# Side-chain changes in a nanobody against Cgi121

The starting design was a 124-residue nanobody modelled against Cgi121, a subunit of the EKC/KEOPS complex from Schizosaccharomyces pombe. All structures and outcomes here were predicted by computer, and none was tested experimentally.

Target sequence: MILPLFPETQVHVFVYENVSNCAAIHEQLISQNPIYDYAFLDAATILYKKQVYSAIIRALEDRRDEQMKTKTIHSEVILSLSPKTEISSAFRQFSMTKKSKNIVVVKIDSKLTEEEEFERLDKLVEGNRVEFSDEELQKLIDFKVLKKNYKLDPSTLENPLASILSSIALRGYS

Starting nanobody: QVQLVESGGGLVQAGGSLRLSCAASGRTFKGQAMGWFRRAPGKEREFVATISWKGSVTFYTDSVKGRFTISRDHAKNTVSLQMNSLRPEDTAVYYCAATPGFASYSTADEYDYWGQGTRVTVSA

Here is the predicted structure of the unmutated complex.
């Protein structure tokens, strides 16, 4: 997929449910294995497609401006989901952990079609691929986690999207 | 409640320039992406340009690239559209729009807030 704002950058997003090998994937990420060069997100933290796209666009904007805070574009996506600037907090709150059950996986700067990238990723993830859609994401979200991560109160819980998207855009400028 | 107010429209001869401005009133719109759309007589509203909150990411429809420049001023809470080398086909009502976060796609459905519009007429 190509975002209009970044026409030279191919992006793929995948969603897996019932993942049995998050601990093994996590060990490969710690080892910096280049085969695992993706952003692995805990799906319990993701409610909207726009939430993920906004984090991707923020990361790509910061890369173009030479203002990335992390070493890779994929780690920058994880940071960009956070309303706060502290890198360790962002990873703790949004990254896949050893105990995660459902994940969202992002590939930026892909040289592959979506189908080719899926074939590679499917060899790494032991779980069931589902559509990247608001309908599927709503089945996987932990709303208590979402509320905590974005400090949502009753006034924002009826339509949390605007608050979440503003938080992603405003990180470091408020 | 958010209000967007456009200004700077008018009558101009082909080849001329205009600068449109859009001011947010009532509330400060921190974290909003901003855009310009236009509606020519008898046509549907079409995308013109968008700018990120930071102001460093811009996107233009092909017909205005190189002639129009979108910019924003955070201190004044305004977005501007500098329109150069105007053509009769640029004649339209121009609308300012805003949405929280980023506009990933250049479609009207992505924008939550709209101004009333300002008329631009380009004579041959």
């Amino acid at each position: 997929m190509i975002l209009p704002l970044f026409p030279e950058t191919q992006v793929h997003v995948f969603v897996y449910e019932n993942v049995s090998n998050c601990a093994a994937i996590h060990e490969q990420l710690i080892s910096q294995n280049p085969i695992y060069d993706y952003a692995f997100l805990d799906a319990a933290t993701i409610l909207y497609k726009k939430q993920v796209y906004s984090a991707i666009i923020r990361a790509l904007e910061d890369r173009r401006d030479e203002q990335m805070k992390t070493k890779t574009i994929h780690s920058e996506v994880i940071l960009s989901l956070s309303p706060k600037t502290e890198i360790s907090s962002a990873f703790r709150q949004f990254s896949m952990t050893k105990k995660s059950k459902n994940i969202v996986v992002v590939k930026i700067d892909s040289k592959l079609t979506e189908e080719e990238e899926f074939e590679r990723l499917d060899k790494l993830v032991e779980g069931n691929r589902v559509e990247f859609s608001d309908e599927e994401l709503q089945k996987l979200i932990d709303f208590k986690v979402l509320k905590k991560n974005y400090k949502l109160d009753p006034s924002t819980l009826e339509n949390p999207l605007a608050s979440i998207l503003s938080s992603i855009a405003l990180r470091g400028y408020s | 409640q958010v209000q967007l107010v456009e200004s700077g429209g008018g009558l101009v001869q082909a080849g001329g320039s205009l600068r449109l401005s859009c001011a947010a009133s009532g509330r400060t719109f921190k974290g909003q992406a901003m855009g310009w759309f236009r509606r020519a007589p008898g046509k549907e509203r079409e995308f013109v340009a968008t700018i990120s909150w930071k102001g460093s990411v811009t996107f233009y429809t092909d017909s205005v690239k190189g002639r129009f420049t979108i910019s924003r001023d955070h201190a004044k809470n305004t977005v501007s559209l500098q329109m150069n080398s105007l053509r009769p086909e640029d004649t339209a009502v121009y609308y300012c729009a805003a949405t929280p976060g980023f506009a990933s796609y250049s479609t009207a459905d992505e924008y939550d807030y709209w101004g009333q519009g300002t008329r631009v007429t380009v004579s041959a």

Numbering runs sequentially along each chain and follows no antibody scheme.

The nanobody sat on a largely helical surface. In its CDR2 loop, S52 and S56 hydrogen-bonded to target E61, while K54 formed salt bridges with target D62 and D65. Nearby, binder W53 rested on target A169 and L170, binder V57 on target L5, F6 and E61, and binder F59 on target P4. From CDR3, F102 lay against target S54, I57, R58 and A169, P100 met target A162, and Y105 reached target M1 and P4. CDR1 contributed K30, against target L170.

Each round mutated the baseline, the best design so far, and was compared with it.

## Round 1: Q to Y at position 32

Modelling suggested that, on changing Q to Y at position 32, the binder gained a great deal of affinity. This CDR1 glutamine had no stable partner, whereas tyrosine leaned against target S166, its broad ring plausibly covering unused surface. Binder F102 also picked up target E61, and binder Y105 reached target Y53. The variant became the baseline.

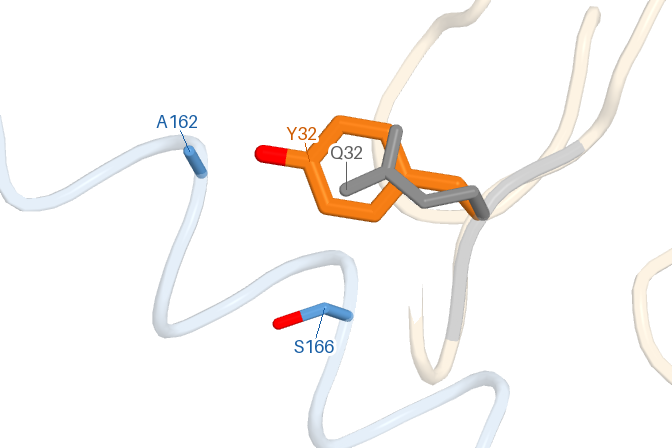
Q to Y at position 32 with target A162 and S166, showing the old side chain in gray, the new in orange and target residues in blue. Here and below, any dashes link polar atoms that lie close in one sampled model; the discussion ignores those that don't recur across predictions.

## Round 2: G to V at position 101

G to V at position 101 probably made a much worse binder, according to the prediction. This CDR3 glycine had grazed target L165, S166 and A169; with valine, the nanobody could not be placed reliably. A branched side chain may have crowded that helix or strained the loop. Glycine stayed.

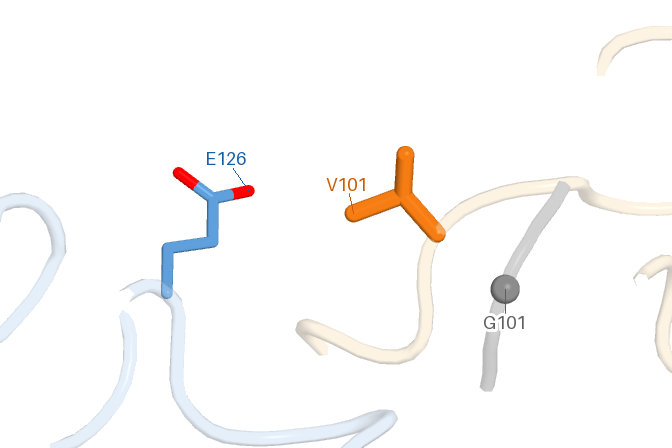
G to V at position 101 with target E126, the old binder laid onto the new pose.

## Round 3: W to Y at position 53

Our calculations indicated that W to Y at position 53 strongly disfavored complex formation. The CDR2 tryptophan had covered target L170, and tyrosine gave no dependable binding arrangement. Its smaller, hydroxyl-bearing ring may have suited this nonpolar patch less well, and tryptophan was kept.

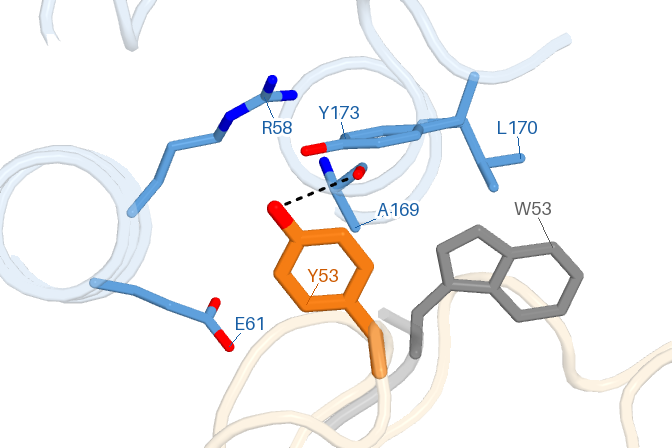
W to Y at position 53 with target R58, E61, A169, L170 and Y173.

## Round 4: K to N at position 54

With K to N at position 54, the predicted grip on the target loosened sharply. In the baseline, this CDR2 lysine lay along target E61, D65 and Y173, formed a salt bridge with D65, and hydrogen-bonded to target Q67 and Y173. Asparagine left the placement uncertain, presumably being too short and lacking the charge this acidic patch favored. Lysine remained.

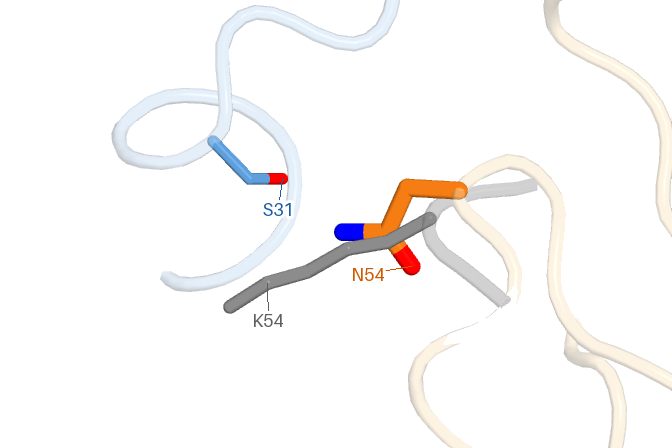
K to N at position 54 with target S31, the old binder superimposed on the new pose.

## Round 5: V to A at position 57

The computed outcome of V to A at position 57 was a large improvement in target engagement. The CDR2 valine had touched target L5, F6 and E61. Alanine kept only E61, but added a backbone hydrogen bond to it.

Elsewhere, binder W53, S104 and S106 gained contacts with target A169, Y53 and P4, respectively, while binder F102 lost target E61. The smaller side chain may have let the loop settle, outweighing the nonpolar contact it surrendered. This became the baseline.

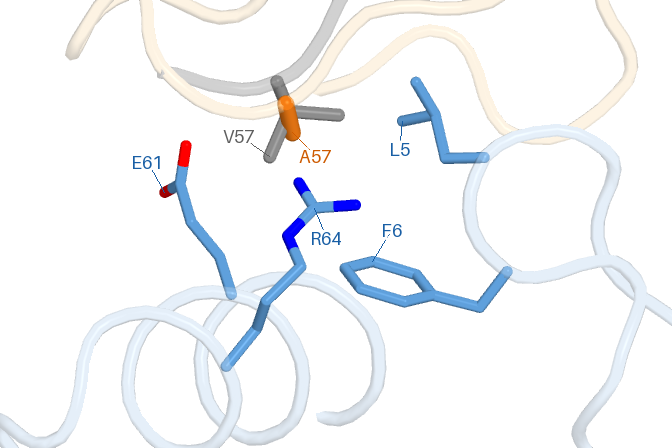
V to A at position 57 with target L5, F6, E61 and R64.

## Round 6: S to I at position 52

In the model, the variant with S to I at position 52 seemed to bind far less strongly than the baseline. The CDR2 serine had hydrogen-bonded to target E61, and no trustworthy complex emerged with isoleucine. Added bulk and the missing hydroxyl were both plausible causes. Serine was retained.

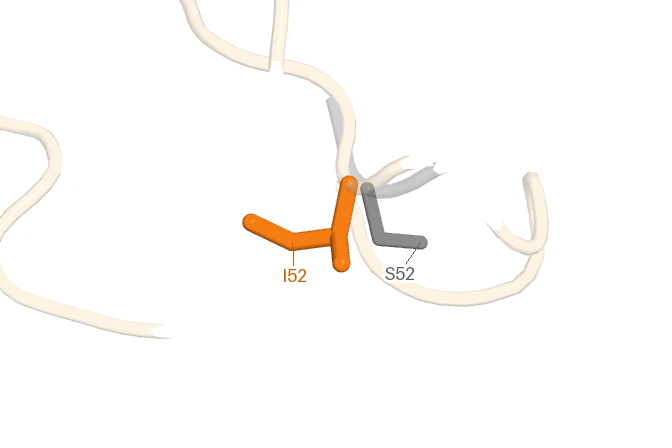
S to I at position 52, the old binder laid onto the new pose, with no target residue near enough to draw.

## Round 7: S to R at position 52 and S to T at position 104

Modelling suggested that, with S to R at position 52 and S to T at position 104, the binder lost much of its affinity. Arginine replaced the hydrogen bond to target E61 with a salt bridge. In CDR3, threonine kept target Y53 and added I57, while binder F102 gained target I168.

However, binder W53 lost target A169, and binder K54 lost its contact with target E61 and its salt bridge to D62. Crowding at position 52 would fit the isoleucine result too, although neither of this round's mutations was tested alone. Both were dropped.

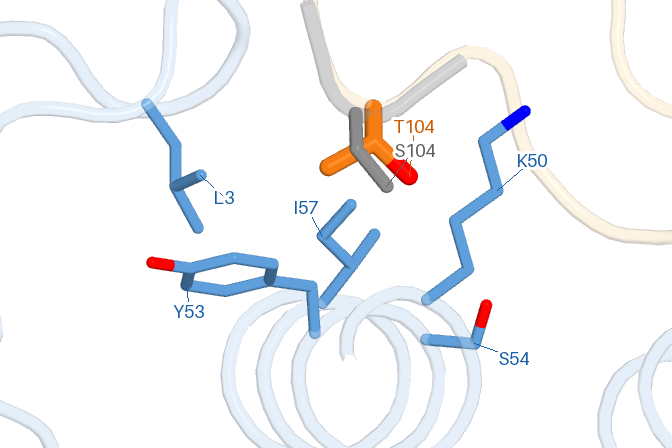
S to T at position 104 with target L3, K50, Y53, S54 and I57.

## Round 8: S to L at position 104 and Y to V at position 105

S to L at position 104 with Y to V at position 105 was probably a neutral change for predicted binding. Leucine kept serine's contact with target Y53 and added K50. Valine gave up tyrosine's contacts with target M1 and Y53, only brushing P4. Binder S106 lost target P4, and binder E110 lost its salt bridge to target K50. Gains and losses may have cancelled, and the baseline stood.

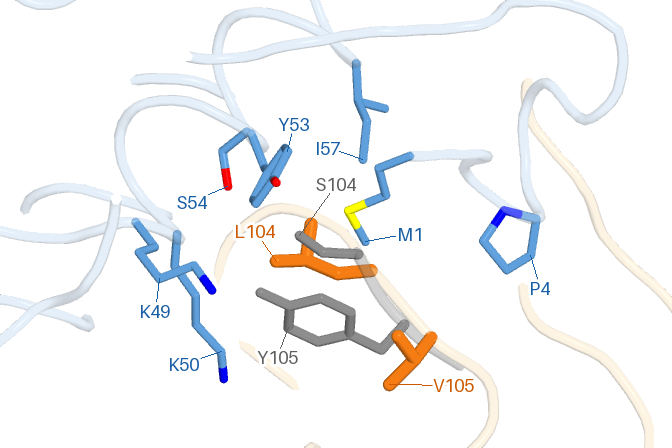
S to L at position 104 and Y to V at position 105, with target residues including M1, P4, K50 and Y53.

## Round 9: G to N at position 31

Our calculations indicated that G to N at position 31 heavily disfavored the complex. This CDR1 glycine had skimmed target L165, S166, A169 and L170, and asparagine left the binding geometry unresolved. As at binder position 101, there may have been little room beside this helix. Glycine was kept.

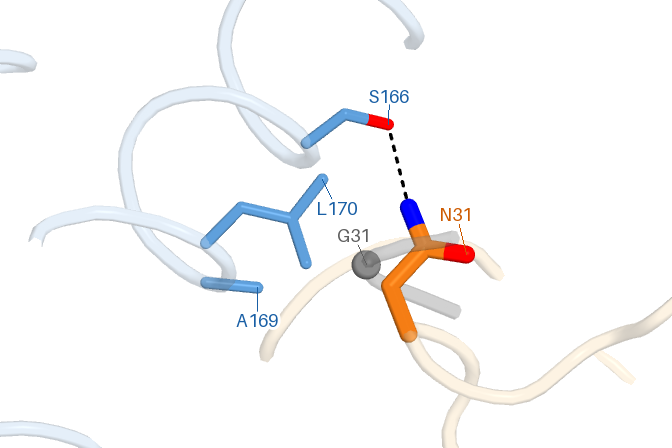
G to N at position 31 with target S166, A169 and L170.

## Round 10: K to Q at position 30 and S to M at position 104

With K to Q at position 30 and S to M at position 104, the modelled grip neither tightened nor loosened appreciably. Glutamine rested on target L170 as lysine had, suggesting that this contact needed no charge. Methionine kept target Y53 and added K50 and S54.

Binder W53 and K54 gained interactions with target Y173, but binder W53, P100 and Y105 lost target A169, L165 and Y53, respectively. Neither mutation was carried forward.

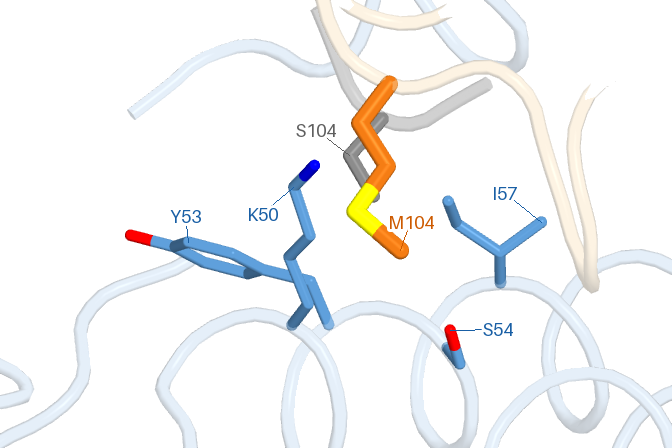
S to M at position 104 with target K50, Y53, S54 and I57.

## Round 11: F to Y at position 102 and S to L at position 104

The predicted outcome of F to Y at position 102 with S to L at position 104 was a slight improvement in engagement. Tyrosine preserved phenylalanine's contacts with target S54, I57, R58 and A169, reached L5, and hydrogen-bonded to E61. Leucine again added target K50 to Y53. Binder Y105 lost target Y53, binder S106 lost target P4, and the salt bridge from binder E110 to target K50 disappeared.

The new hydroxyl offered a plausible explanation, but no variant isolated it. Both mutations entered the baseline.

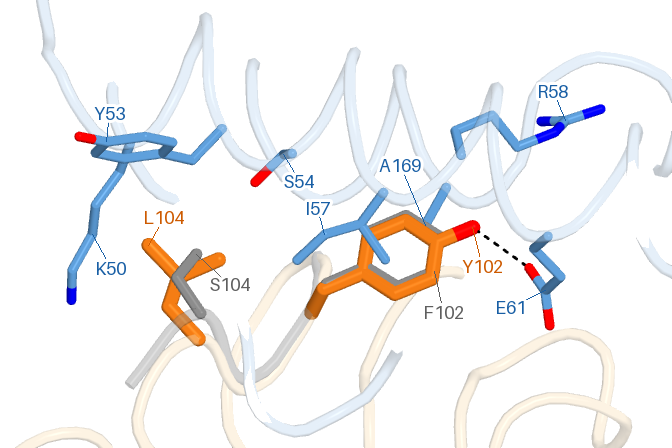
F to Y at position 102 and S to L at position 104, with target K50, Y53, S54, I57, R58, E61 and A169.

## Round 12: F to K at position 59

The variant with F to K at position 59 appeared, by computation, to bind far more weakly than the baseline. The CDR2 phenylalanine had lain over target P4 and L5, whereas lysine yielded no convincing placement. A flexible, charged side chain was likely a poor match for those nonpolar residues. Phenylalanine stayed.

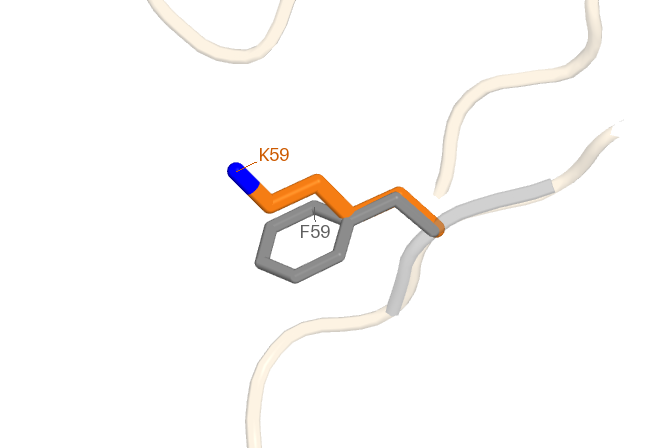
F to K at position 59, the old binder superimposed on the new pose, with no target residue close enough to show.

## Round 13: A to F at position 103

Modelling suggested that, on changing A to F at position 103, the binder suffered a large loss of affinity. This CDR3 alanine had made only glancing contact with target L5, and phenylalanine left the complex poorly defined. That faint contact did not explain the loss, though the ring may have been too bulky. Alanine remained.

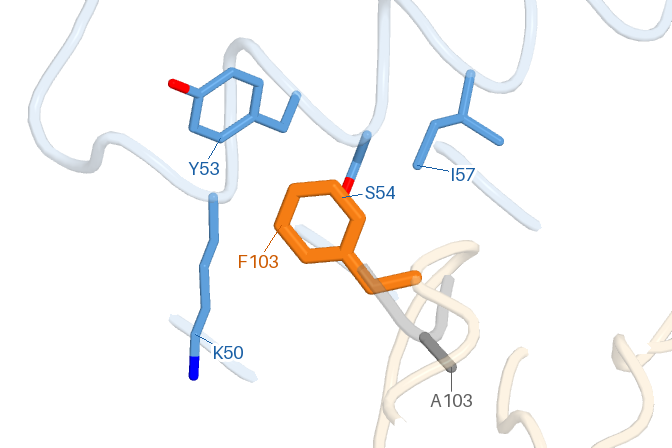
A to F at position 103 with target K50, Y53, S54 and I57.

## Round 14: Y to R at position 102

Y to R at position 102 probably gave a far poorer binder, as computed. Tyrosine had nestled among target L5, S54, I57, R58 and A169 while hydrogen-bonding to E61. With arginine, the model found no reliable fit. Since both phenylalanine and tyrosine were accommodated, the site seemed to prefer an uncharged aromatic ring. The baseline was unchanged.

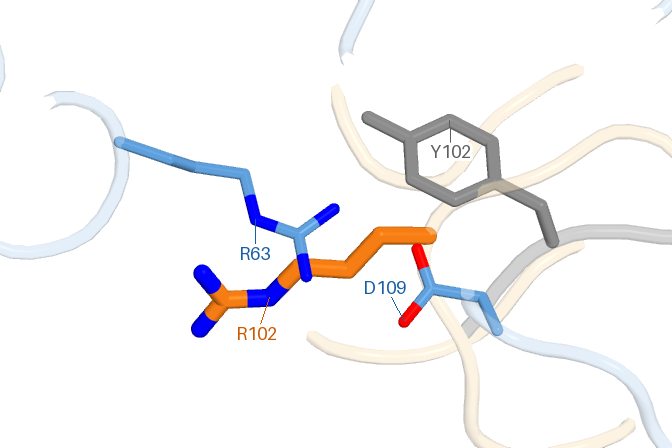
Y to R at position 102 with target R63 and D109, the old binder laid onto the new pose.

## The resulting design and the target's preferences

The best design came from round 11 and was predicted to bind far better than the start. It carried Q to Y at position 32, V to A at position 57, F to Y at position 102 and S to L at position 104.

Final sequence: QVQLVESGGGLVQAGGSLRLSCAASGRTFKGYAMGWFRRAPGKEREFVATISWKGSATFYTDSVKGRFTISRDHAKNTVSLQMNSLRPEDTAVYYCAATPGYALYSTADEYDYWGQGTRVTVSA

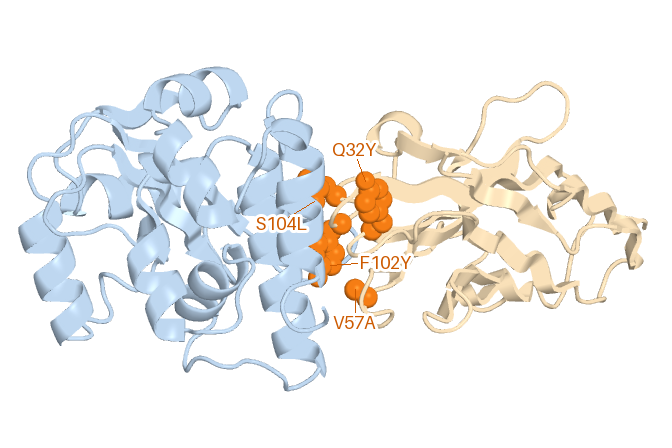
The whole final complex, with the target pale blue, the binder pale orange and side chains that differ from the start as orange spheres.

The predictions favored polar partners for the target's acidic E61, D62 and D65: small hydroxyl-bearing serines at binder positions 52 and 56, and a long, positive lysine at 54. Alanine at binder position 57 was preferred to valine.

Around that center, they favored aromatic binder residues: Y32 against target S166, W53 over target A169 and L170, F59 over target P4 and L5, and tyrosine or phenylalanine at 102 beside target I57 and R58. Binder positions 30, 104 and 105 looked more tolerant, although they were changed only in pairs.

The models argued against added bulk at binder G31, S52, G101 and A103, against tyrosine at 53 or asparagine at 54, and against replacing the rings at 59 and 102 with positively charged side chains.